Antibody mutations against a bacterial DUF1330 domain-containing protein

Target, the DUF1330 domain-containing protein: MKVMMQVECRDWDHWKKAYDAHAPVRVGFQQDIFVGHEAENPNNVVLIVEIPSMEAMQEFMQRPDNAKAIADSGVNVESIKVTPLAD

Starting Fv, numbered sequentially along each chain: VH: EVQLVQSGAEVKKPGSSVKVSCKASGYTLNFDLIHWVRQAPGQGLEWIGYIIIDFGFLKYAQKFQGRVTLTSDKSTSTAYMELSSLRSEDTAVYYCARSLWFSVSNIVWGQGTTVTVSS VL: DIQMTQSPSSLSASVGDRVTITCRASEHNDGSLSWYQQKPGKVPKLLIYNADTLQEGVPSRFSGSGSGTDFTLTISSLQPEDVATYYCQHRRRSLWTFGQGTRLEIK

The two are predicted to dock like this:
Amino acid sequence: MKVMMQVECRDWDHWKKAYDAHAPVRVGFQQDIFVGHEAENPNNVVLIVEIPSMEAMQEFMQRPDNAKAIADSGVNVESIKVTPLAD
Amino acid sequence: EVQLVQSGAEVKKPGSSVKVSCKASGYTLNFDLIHWVRQAPGQGLEWIGYIIIDFGFLKYAQKFQGRVTLTSDKSTSTAYMELSSLRSEDTAVYYCARSLWFSVSNIVWGQGTTVTVSS
Amino acid sequence: DIQMTQSPSSLSASVGDRVTITCRASEHNDGSLSWYQQKPGKVPKLLIYNADTLQEGVPSRFSGSGSGTDFTLTISSLQPEDVATYYCQHRRRSLWTFGQGTRLEIK
């Protein structure tokens, strides 16, 4: 299923570097369709991704190694919003 | 700041049912989990299940399957736990707790609801 | 379903003692384990998450360790306010499992 994620970060360049470094852990779980930010607000990250299910995403995001990577990336964890997409 | 406010104490007779509410405020995430946990007097914590208020996705602990019903009302940000066919061993404090779907460090507990089942 | 077994079920220790509580999982655990403190009449309070990460605002005398099936909560120097029941909790696909609890008292 496709989802859009909206995330506020402290710094786009720092976040993107951490995101790319963490890519091997996401292999087999998530396929990136779009990775960017709002044109006028670089710290407002936008992801469009393909995932197996919402349950699988919850399990993956709660893994200790993934939770630490999110915290270290400079994300405001209370800003994260997930929107399921339809086509 | 997230807050969970639960409905008041209940006294019930065996064989009846109880419905406890948990109203969430102060958050904007649409995939947060509302867990239900109970604790009988002098006993440990026992997980009942969870629901996602905005989407109605839920899971039950095997022990409670068939007796518990979790529901939600998105318009009021409220989760409900209904337990049927009450027995004296269902006497407990019932808690709701919010967890983030992507993190394990941001858990907020409701104040608890005492349910007493007695003749 | 995973089962979580705590040891000991209860213990008494003196102020200043090093206290160790263990939690054993029936299945291999990837470190999705938390420790909670609960005082009488209060809601549970998160102390440690992901096996070894201290929650913000929790005193540094609390620490967690372990992986796989064996996990440990340690209080390096017991304080009077640490009198409580301690629970481990495992999470898998957002399913929660609590250990049976360990009651800690001061001698």
């Amino acid at each position: 299923m496709k989802v859009m994620m909206q995330v506020e970060c402290r710094d786009w360049d720092h976040w993107k570097k951490a995101y790319d470094a963490h890519a091997p852990v996401r292999v087999g779980f998530q396929q990136d369709i779009f990775v960017g930010h709002e044109a006028e607000n670089p710290n407002n990250v936008v992801l469009i991704v393909e995932i197996p299910s919402m349950e699988a995403m919850q399990e993956f995001m709660q893994r200790p190694d993934n939770a630490k990577a999110i915290a270290d990336s400079g994300v405001n964890v209370e800003s994260i919003k997930v929107t399921p997409l339809a086509d | 700041e997230v807050q969970l406010v639960q409905s008041g104490a209940e006294v019930k007779k065996p064989g009846s049912s109880v419905k406890v509410s948990c109203k969430a405020s102060g958050y904007t995430l649409n995939f947060d989990l509302i867990h239900w946990v109970r604790q009988a007097p002098g006993q440990g914590l026992e997980w009942i299940g969870y629901i996602i208020i905005d989407f109605g996705f839920l899971k039950y602990a095997q022990k409670f399957q068939g007796r518990v019903t979790l529901t939600s009302d998105k318009s009021t940000s409220t989760a409900y736990m209904e337990l049927s066919s009450l027995r004296s061993e269902d006497t407990a404090v019932y808690y709701c707790a919010r967890s983030l779907w992507f993190s394990v460090s941001n858990i907020v507990w409701g104040q608890g609801t005492t349910v007493t089942v007695s003749s | 379903d995973i089962q979580m077994t705590q040891s000991p079920s209860s213990l008494s220790a003196s102020v200043g003692d090093r206290v160790t509580i263990t939690c054993r999982a029936s299945e291999h655990n990837d470190g999705s384990l938390s420790w909670y403190q609960q005082k009488p009449g209060k809601v549970p309070k998160l102390l440690i998450y992901n096996a070894d990460t201290l929650q913000e605002g929790v005193p540094s005398r609390f620490s967690g360790s372990g992986s796989g099936t064996d996990f440990t909560l340690t209080i390096s120097s017991l304080q009077p306010e640490d009198v409580a029941t301690y629970y481990c909790q495992h999470r898998r696909r957002s399913l929660w499992t609590f250990g049976q609890g360990t009651r800690l008292e001061i001698k």

Every structure and binding effect described here was predicted by computation, and none was measured.

Candidate 1. VH Tyr50Leu and Lys59Pro changed two CDR-H2 residues of the starting design, the first incumbent. That design could not be placed reliably on the target, so neither residue had known partners. The candidate ranked about level, and the incumbent stayed. Its placement was also uncertain, leaving no contacts to show what losing an aromatic ring and a positive charge had done.

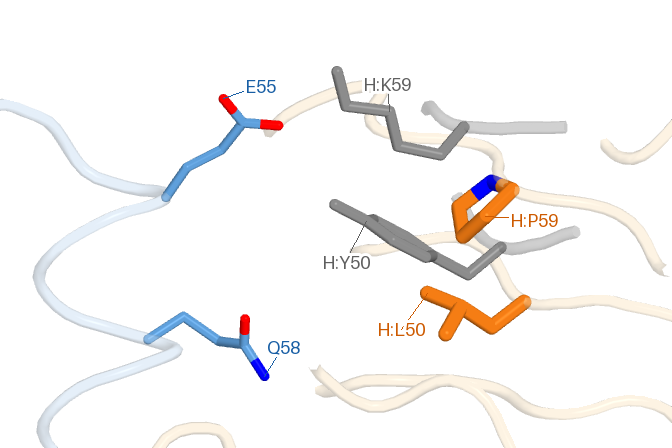
VH Tyr50Leu and Lys59Pro with target Glu55 and Gln58, showing old side chains in gray, new ones in orange and target residues in blue. The close-ups each come from a single predicted structure, whose polar contacts are dashed; a bond that most other predictions lack is treated as absent in the text.

Candidate 2. VH Asn106Lys replaced a neutral amide in CDR-H3, whose contacts were unknown, with a long, positively charged side chain. The predicted effect was negative. The complex remained unresolved, so no particular interaction could be blamed.

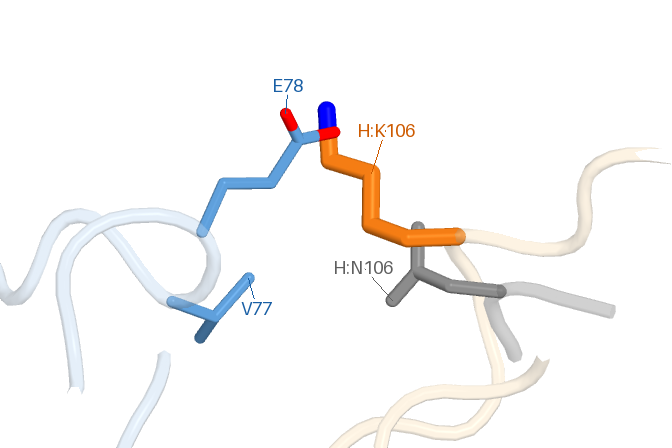
VH Asn106Lys with target Val77 and Glu78.

Candidate 3. VH Leu100Ile moved a side-chain branch closer to the CDR-H3 backbone, and VL Asp30Glu lengthened an acid in CDR-L1. Neither original residue had an assignable partner. The pair underperformed in silico. Both mutations were conservative, but no dependable binding mode emerged and their effects could not be separated.

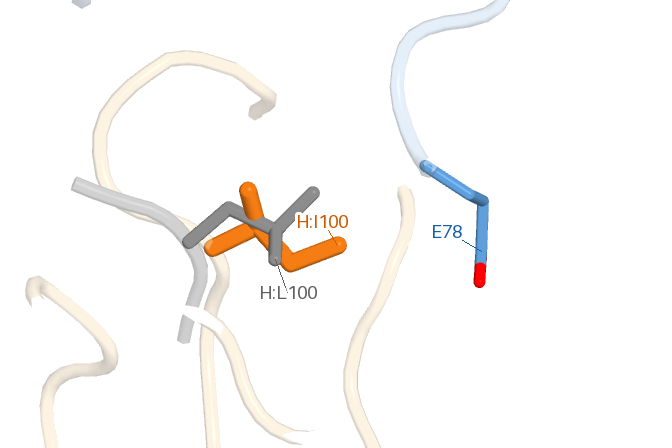
VH Leu100Ile with target Glu78.

Candidate 4. VH Leu33Tyr in CDR-H1 came with VH Leu100Asp and Phe102Trp in CDR-H3, all at positions without established contacts. This candidate was predicted to bind worse. It had enlarged two side chains and made a hydrophobic one acidic, but the model was too uncertain to show which change mattered.

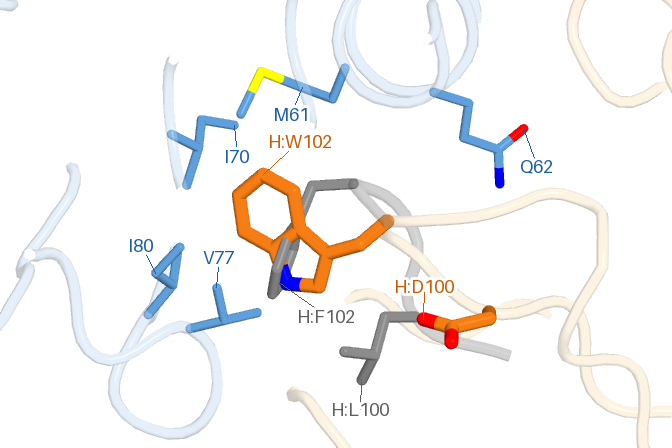
VH Leu100Asp and Phe102Trp with target Met61, Gln62, Ile70, Val77 and Ile80.

Candidate 5. VH Leu33Tyr returned, joined by VH Tyr50Arg and Leu100Asn, with the old residues' partners still unknown. The combination ranked lower and gave no trustworthy complex. Isoleucine, aspartate and asparagine had now all appeared at VH position 100 in lower-ranked candidates. That hinted at a preference for leucine, although none had been tested alone.

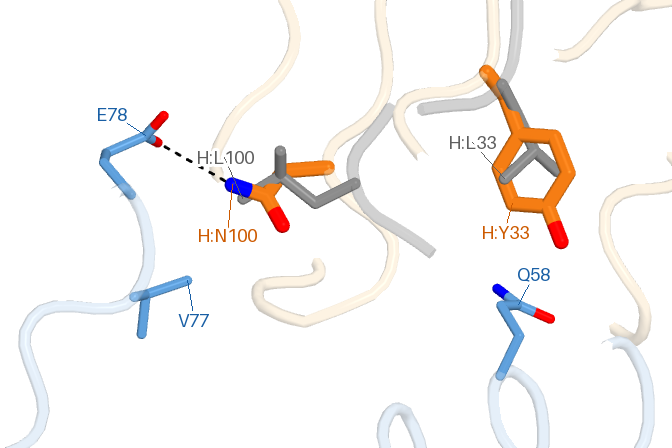
VH Leu33Tyr and Leu100Asn with target Gln58, Val77 and Glu78.

Candidate 6. VL Ser94Lys exchanged a small CDR-L3 hydroxyl, with no defined contact, for a flexible cation. It was inferior by the score. The position may favor a short or uncharged side chain, but the lysine could not be located against the target well enough to tell.

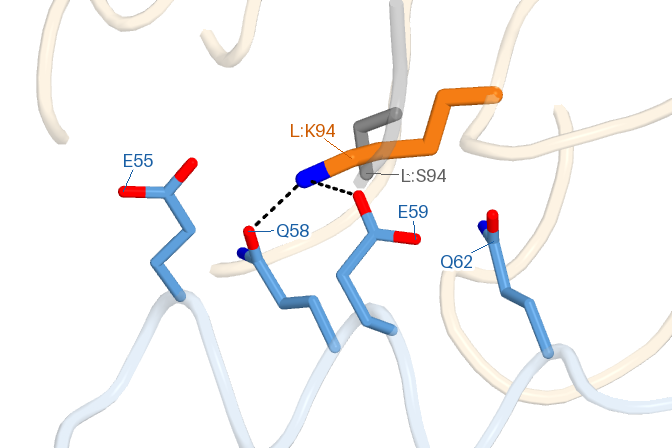
VL Ser94Lys with target Glu55, Gln58, Glu59 and Gln62.

Candidate 7. VH Phe57Ile removed a CDR-H2 ring of undetermined role while keeping the position hydrophobic. Predicted binding was essentially unchanged, and the incumbent was retained. With both complexes uncertain, the tie said little about the ring's value.

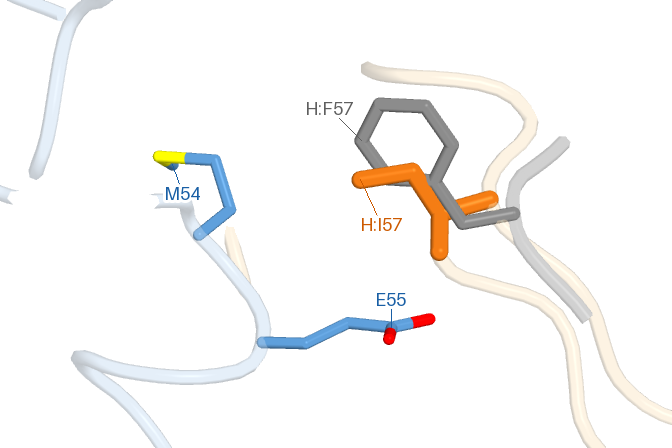
VH Phe57Ile with target Met54 and Glu55.

Candidate 8. VH Val104Thr swapped a methyl for a hydroxyl at a CDR-H3 position that had no identified partner. The candidate underperformed in silico, again without a settled orientation. Because valine and threonine have nearly the same shape, the added polarity was a plausible cause.

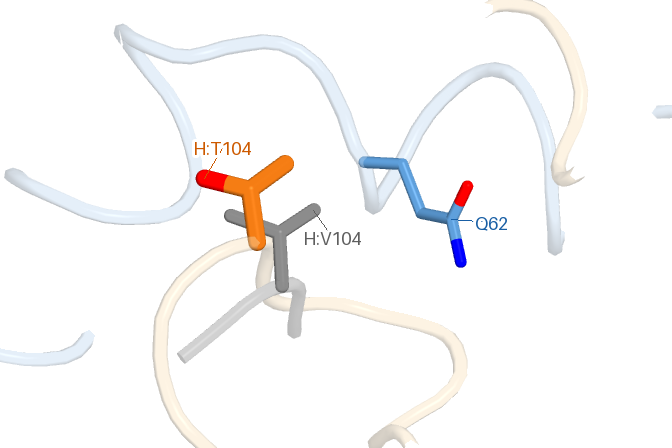
VH Val104Thr with target Gln62.

Candidate 9. VH Ser103Ala removed the hydroxyl from the neighboring CDR-H3 residue, whose surroundings were likewise unknown. This candidate was predicted to bind better and became the incumbent. The antibody now took up a credible position, with VH Ala103 resting against target Val77. A methyl probably suited that nonpolar neighbor better than a hydroxyl, which is costly to bury without a hydrogen-bond partner.

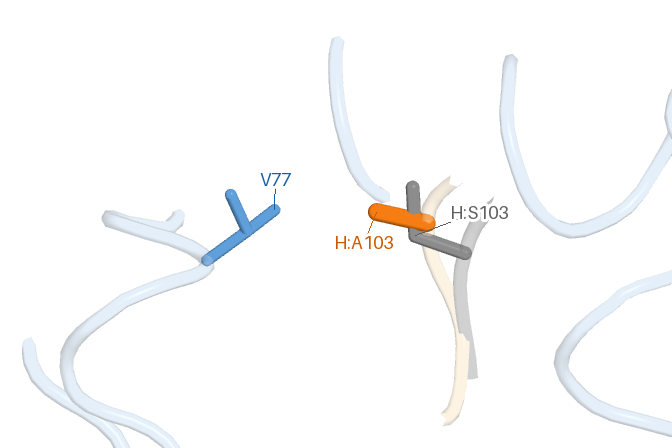
VH Ser103Ala with target Val77.

Candidate 10. VH Leu29Ile altered a CDR-H1 residue lying against target Glu78 and Ser79, while VL Asp30Trp altered one lying against target Pro64. The candidate ranked far lower, and the binding mode became uncertain again. Replacing a small acid with a bulky indole was the more drastic change and may have crowded the proline, but the isoleucine could also have contributed.

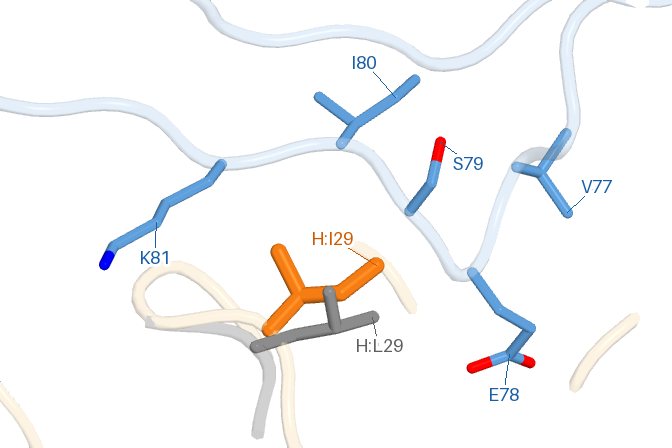
VH Leu29Ile with target Val77, Glu78, Ser79, Ile80 and Lys81.

Candidate 11. VL Ser32Glu introduced a longer, acidic side chain where the CDR-L1 serine had only grazed target Pro64. The predicted effect was negative. No reliable complex remained, so the contacts offered no explanation beyond suggesting that this incumbent accommodated glutamate poorly.

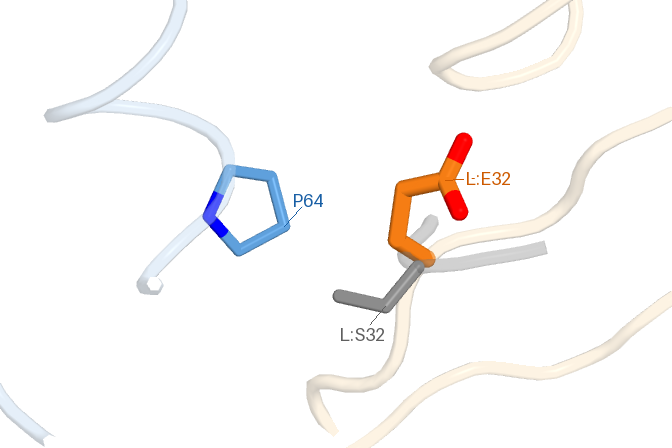
VL Ser32Glu with target Pro64.

Candidate 12. VH Phe55Tyr added a hydroxyl to a CDR-H2 ring that leaned on target Pro84. VL Asn50Leu replaced a CDR-L2 amide that brushed target Pro64 and Ala67. The pair outperformed the incumbent in silico and took its place. VH Tyr55 only skimmed Pro84, whereas VL Leu50 settled against target Pro64, Ala67 and Lys68. Elsewhere, VH Asn30 reached target Lys81 and Val82, and the VH Leu100 backbone hydrogen-bonded to target Gln62. Leucine's fit to a largely nonpolar patch was a likely benefit, though neither mutation was isolated.

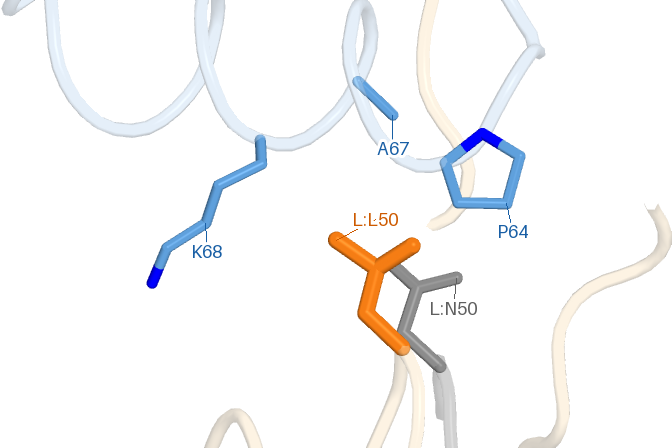
VL Asn50Leu with target Pro64, Ala67 and Lys68.

Candidate 13. VH Phe31Leu, VH Phe57Leu and VL Arg93Tyr were made together. In CDR-H1, Phe31 had touched target Met54, Val82 and Pro84, while Phe57 had touched target Glu55. In CDR-L3, Arg93 had formed a salt bridge with target Glu59. The result was inferior by the score. VH Leu31 kept only Met54 and Val82, VH Leu57 had no lasting contact, and VL Tyr93 met Glu59 without the charge pairing. VH Asn30 also lost its packing with target Lys81 and Val82, and VH Phe102 left target Met57. These scattered losses may have added up.

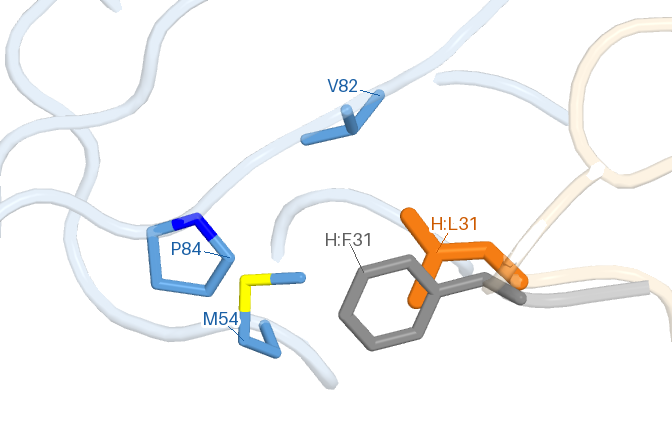
VH Phe31Leu with target Met54, Val82 and Pro84.

Candidate 14. VH Leu29Ser and Ile52Ser made two hydrophobic residues, in CDR-H1 and CDR-H2, small and polar. Neither had consistently touched the target in the current incumbent. The candidate ranked higher, and both mutations were carried forward. Ser29 stayed clear of the target, and Ser52 lightly touched target Gln58. VH Tyr50 gained a hydrogen bond to Gln58, and VH Tyr55 and Phe57 reached target Met54, although VH Asn30 lost its hold on target Lys81 and Val82. Removing bulk may have let CDR-H2 sit closer to the helix bearing Met54 and Gln58.

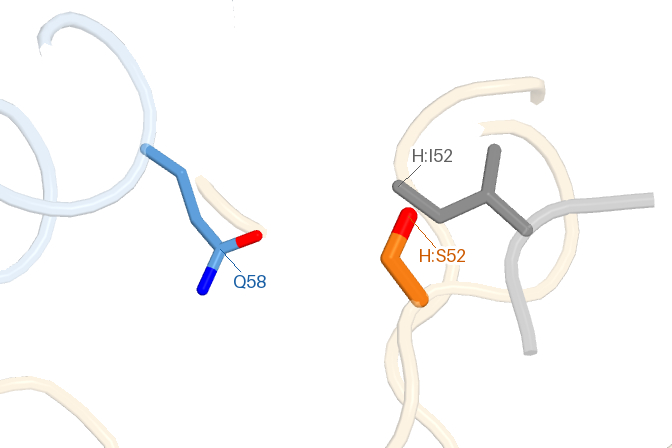
VH Ile52Ser with target Gln58.

Candidate 15. VH Phe31Leu was paired with VL Gly31Asp in CDR-L1. The phenylalanine now lay against target Val82, and the glycine was in faint contact with target Pro64. The predicted effect was neutral, so neither mutation was kept. VH Leu31 touched target Met61, Ile80 and Val82, while VL Asp31 found no stable partner. VH Ser29 hydrogen-bonded to the backbone of Ile80, and VH Asn30 and Tyr55 to that of Val82. However, VH Leu100, Phe102 and Ala103 lost contacts with target Gln62, Met57 and Val77, respectively, which may have offset the gains.

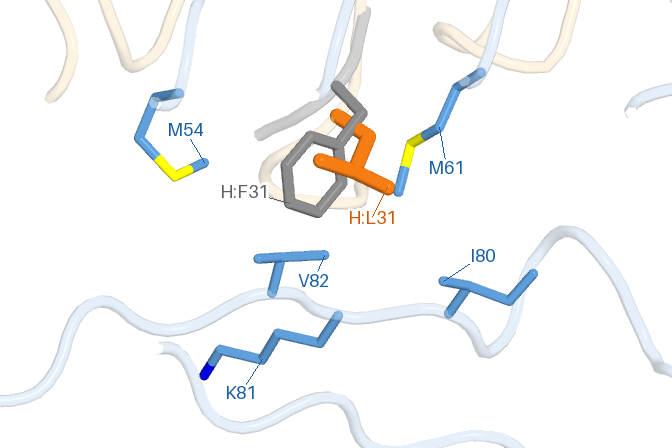
VH Phe31Leu with target Met54, Met61, Ile80, Lys81 and Val82.

Candidate 16. VL Arg93Ala truncated an arginine that, in this incumbent, merely brushed target Gln62. The candidate was comparable by the score and was not adopted. Ala93 rested against target Glu59. Gains elsewhere, including VH Leu100 against target Val77, came with losses such as VH Phe102 leaving that same valine. The arginine's earlier salt bridge was already absent, which probably explained why it was dispensable.

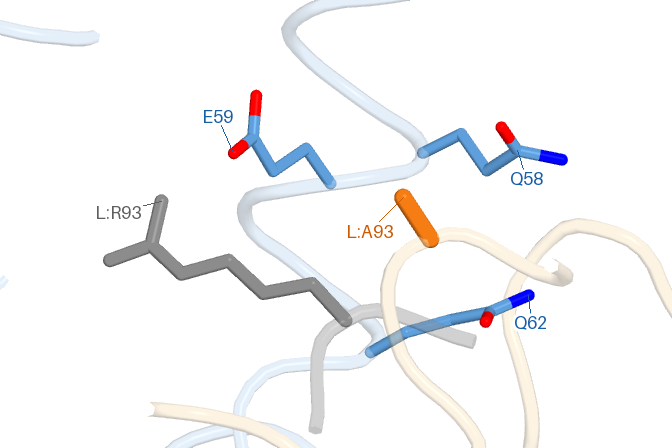
VL Arg93Ala with target Gln58, Glu59 and Gln62.

Candidate 17. VH Phe31Leu was combined with VL Asn29Ile and Ser32Glu, both in CDR-L1. Beforehand, Phe31 had contacted target Val82, Ser32 had contacted target Pro64, and Asn29 had no regular partner. The trio was predicted to bind better and became the incumbent. VH Leu31 bridged target Met61 and Val82, VL Glu32 kept the proline contact, and VL Ile29 stayed off the target. VH Trp101 gained Met61, and VH Asn30 hydrogen-bonded to the Val82 backbone. In exchange, the backbones of VH Leu100 and Trp101 lost hydrogen bonds to target Gln62, and VH Phe102 left target Met57. Better packing around Met61 may have helped, but no single mutation could be credited. Leu31 and Glu32 had both appeared in lower-ranked candidates, so their value seemed to depend on context.

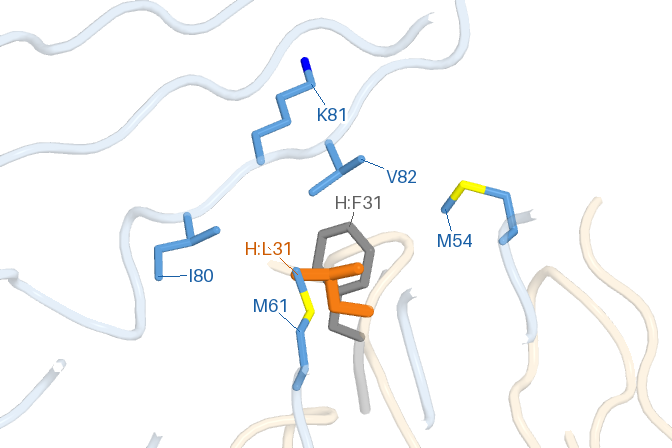
VH Phe31Leu with target Met54, Met61, Ile80, Lys81 and Val82.

Candidate 18. VL Arg93Ala and Ser94Gly trimmed adjacent CDR-L3 residues. The arginine had lightly touched target Glu59, Gln62 and Arg63, and the serine had hydrogen-bonded to Gln62. The pair performed about equally in silico, leaving the incumbent in place. Both new residues only grazed Gln62, suggesting that the lost hydrogen bond had contributed little overall.

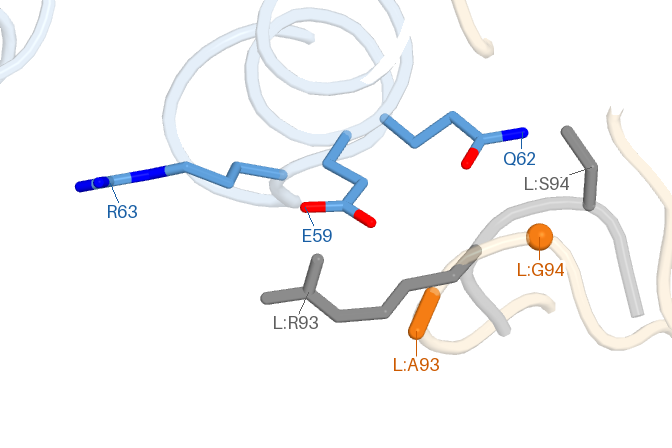
VL Arg93Ala and Ser94Gly with target Glu59, Gln62 and Arg63.

The best design was candidate 17, which ranked far higher than the start, with moderate confidence in its predicted interface. It carried VH Leu29Ser, Phe31Leu, Ile52Ser, Phe55Tyr and Ser103Ala, together with VL Asn29Ile, Asn50Leu and Ser32Glu.

Its sequence was: VH: EVQLVQSGAEVKKPGSSVKVSCKASGYTSNLDLIHWVRQAPGQGLEWIGYISIDYGFLKYAQKFQGRVTLTSDKSTSTAYMELSSLRSEDTAVYYCARSLWFAVSNIVWGQGTTVTVSS VL: DIQMTQSPSSLSASVGDRVTITCRASEHIDGELSWYQQKPGKVPKLLIYLADTLQEGVPSRFSGSGSGTDFTLTISSLQPEDVATYYCQHRRRSLWTFGQGTRLEIK

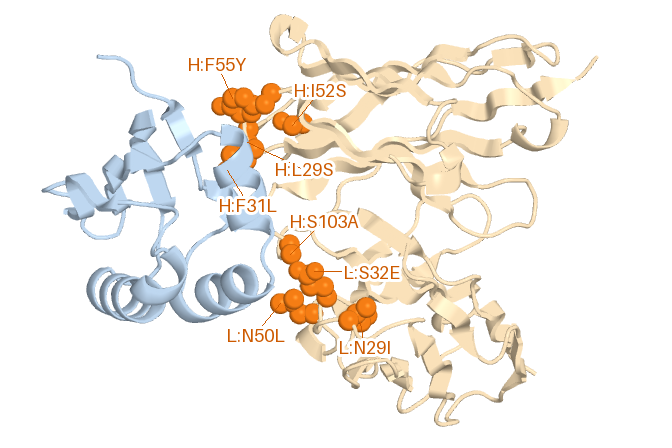
The whole final complex, with the target in pale blue, the binder in pale orange and side chains that differ from the start as orange spheres.

Against this target, the predictions favored a hydrophobic CDR-H3 covering a largely nonpolar, helical surface. VH Trp101 lay across target Met54, Met57, Gln58 and Met61, and VH Phe102 met target Met61, Ile70 and Ile80. Aliphatic side chains flanked these rings, with VH Leu100 against target Val77 and Glu78, VH Val104 against Ala67 and Val77, and VH Leu31 against Met61 and Val82. The aromatic VH Tyr55 and Phe57 covered target Met54. Alanine at VH 103 was the only improvement isolated by a single mutation, although its Val77 contact did not persist.

Polar groups completed the modelled interface. VH Arg98 formed a salt bridge with target Glu78, VH Tyr50 hydrogen-bonded to target Gln58, and VH Asn30 to the backbone of target Val82. VL Asp30 and Glu32 bordered target Pro64, while the bond from VL Ser94 to target Gln62 appeared expendable. The predictions disfavored hydroxyls at VH 103 and 104 and lysine at VH 106 or VL 94, though these comparisons involved poorly defined complexes. More tentatively, because other mutations came with them, they argued against replacing VH Leu100 or placing a bulky ring at VL 30.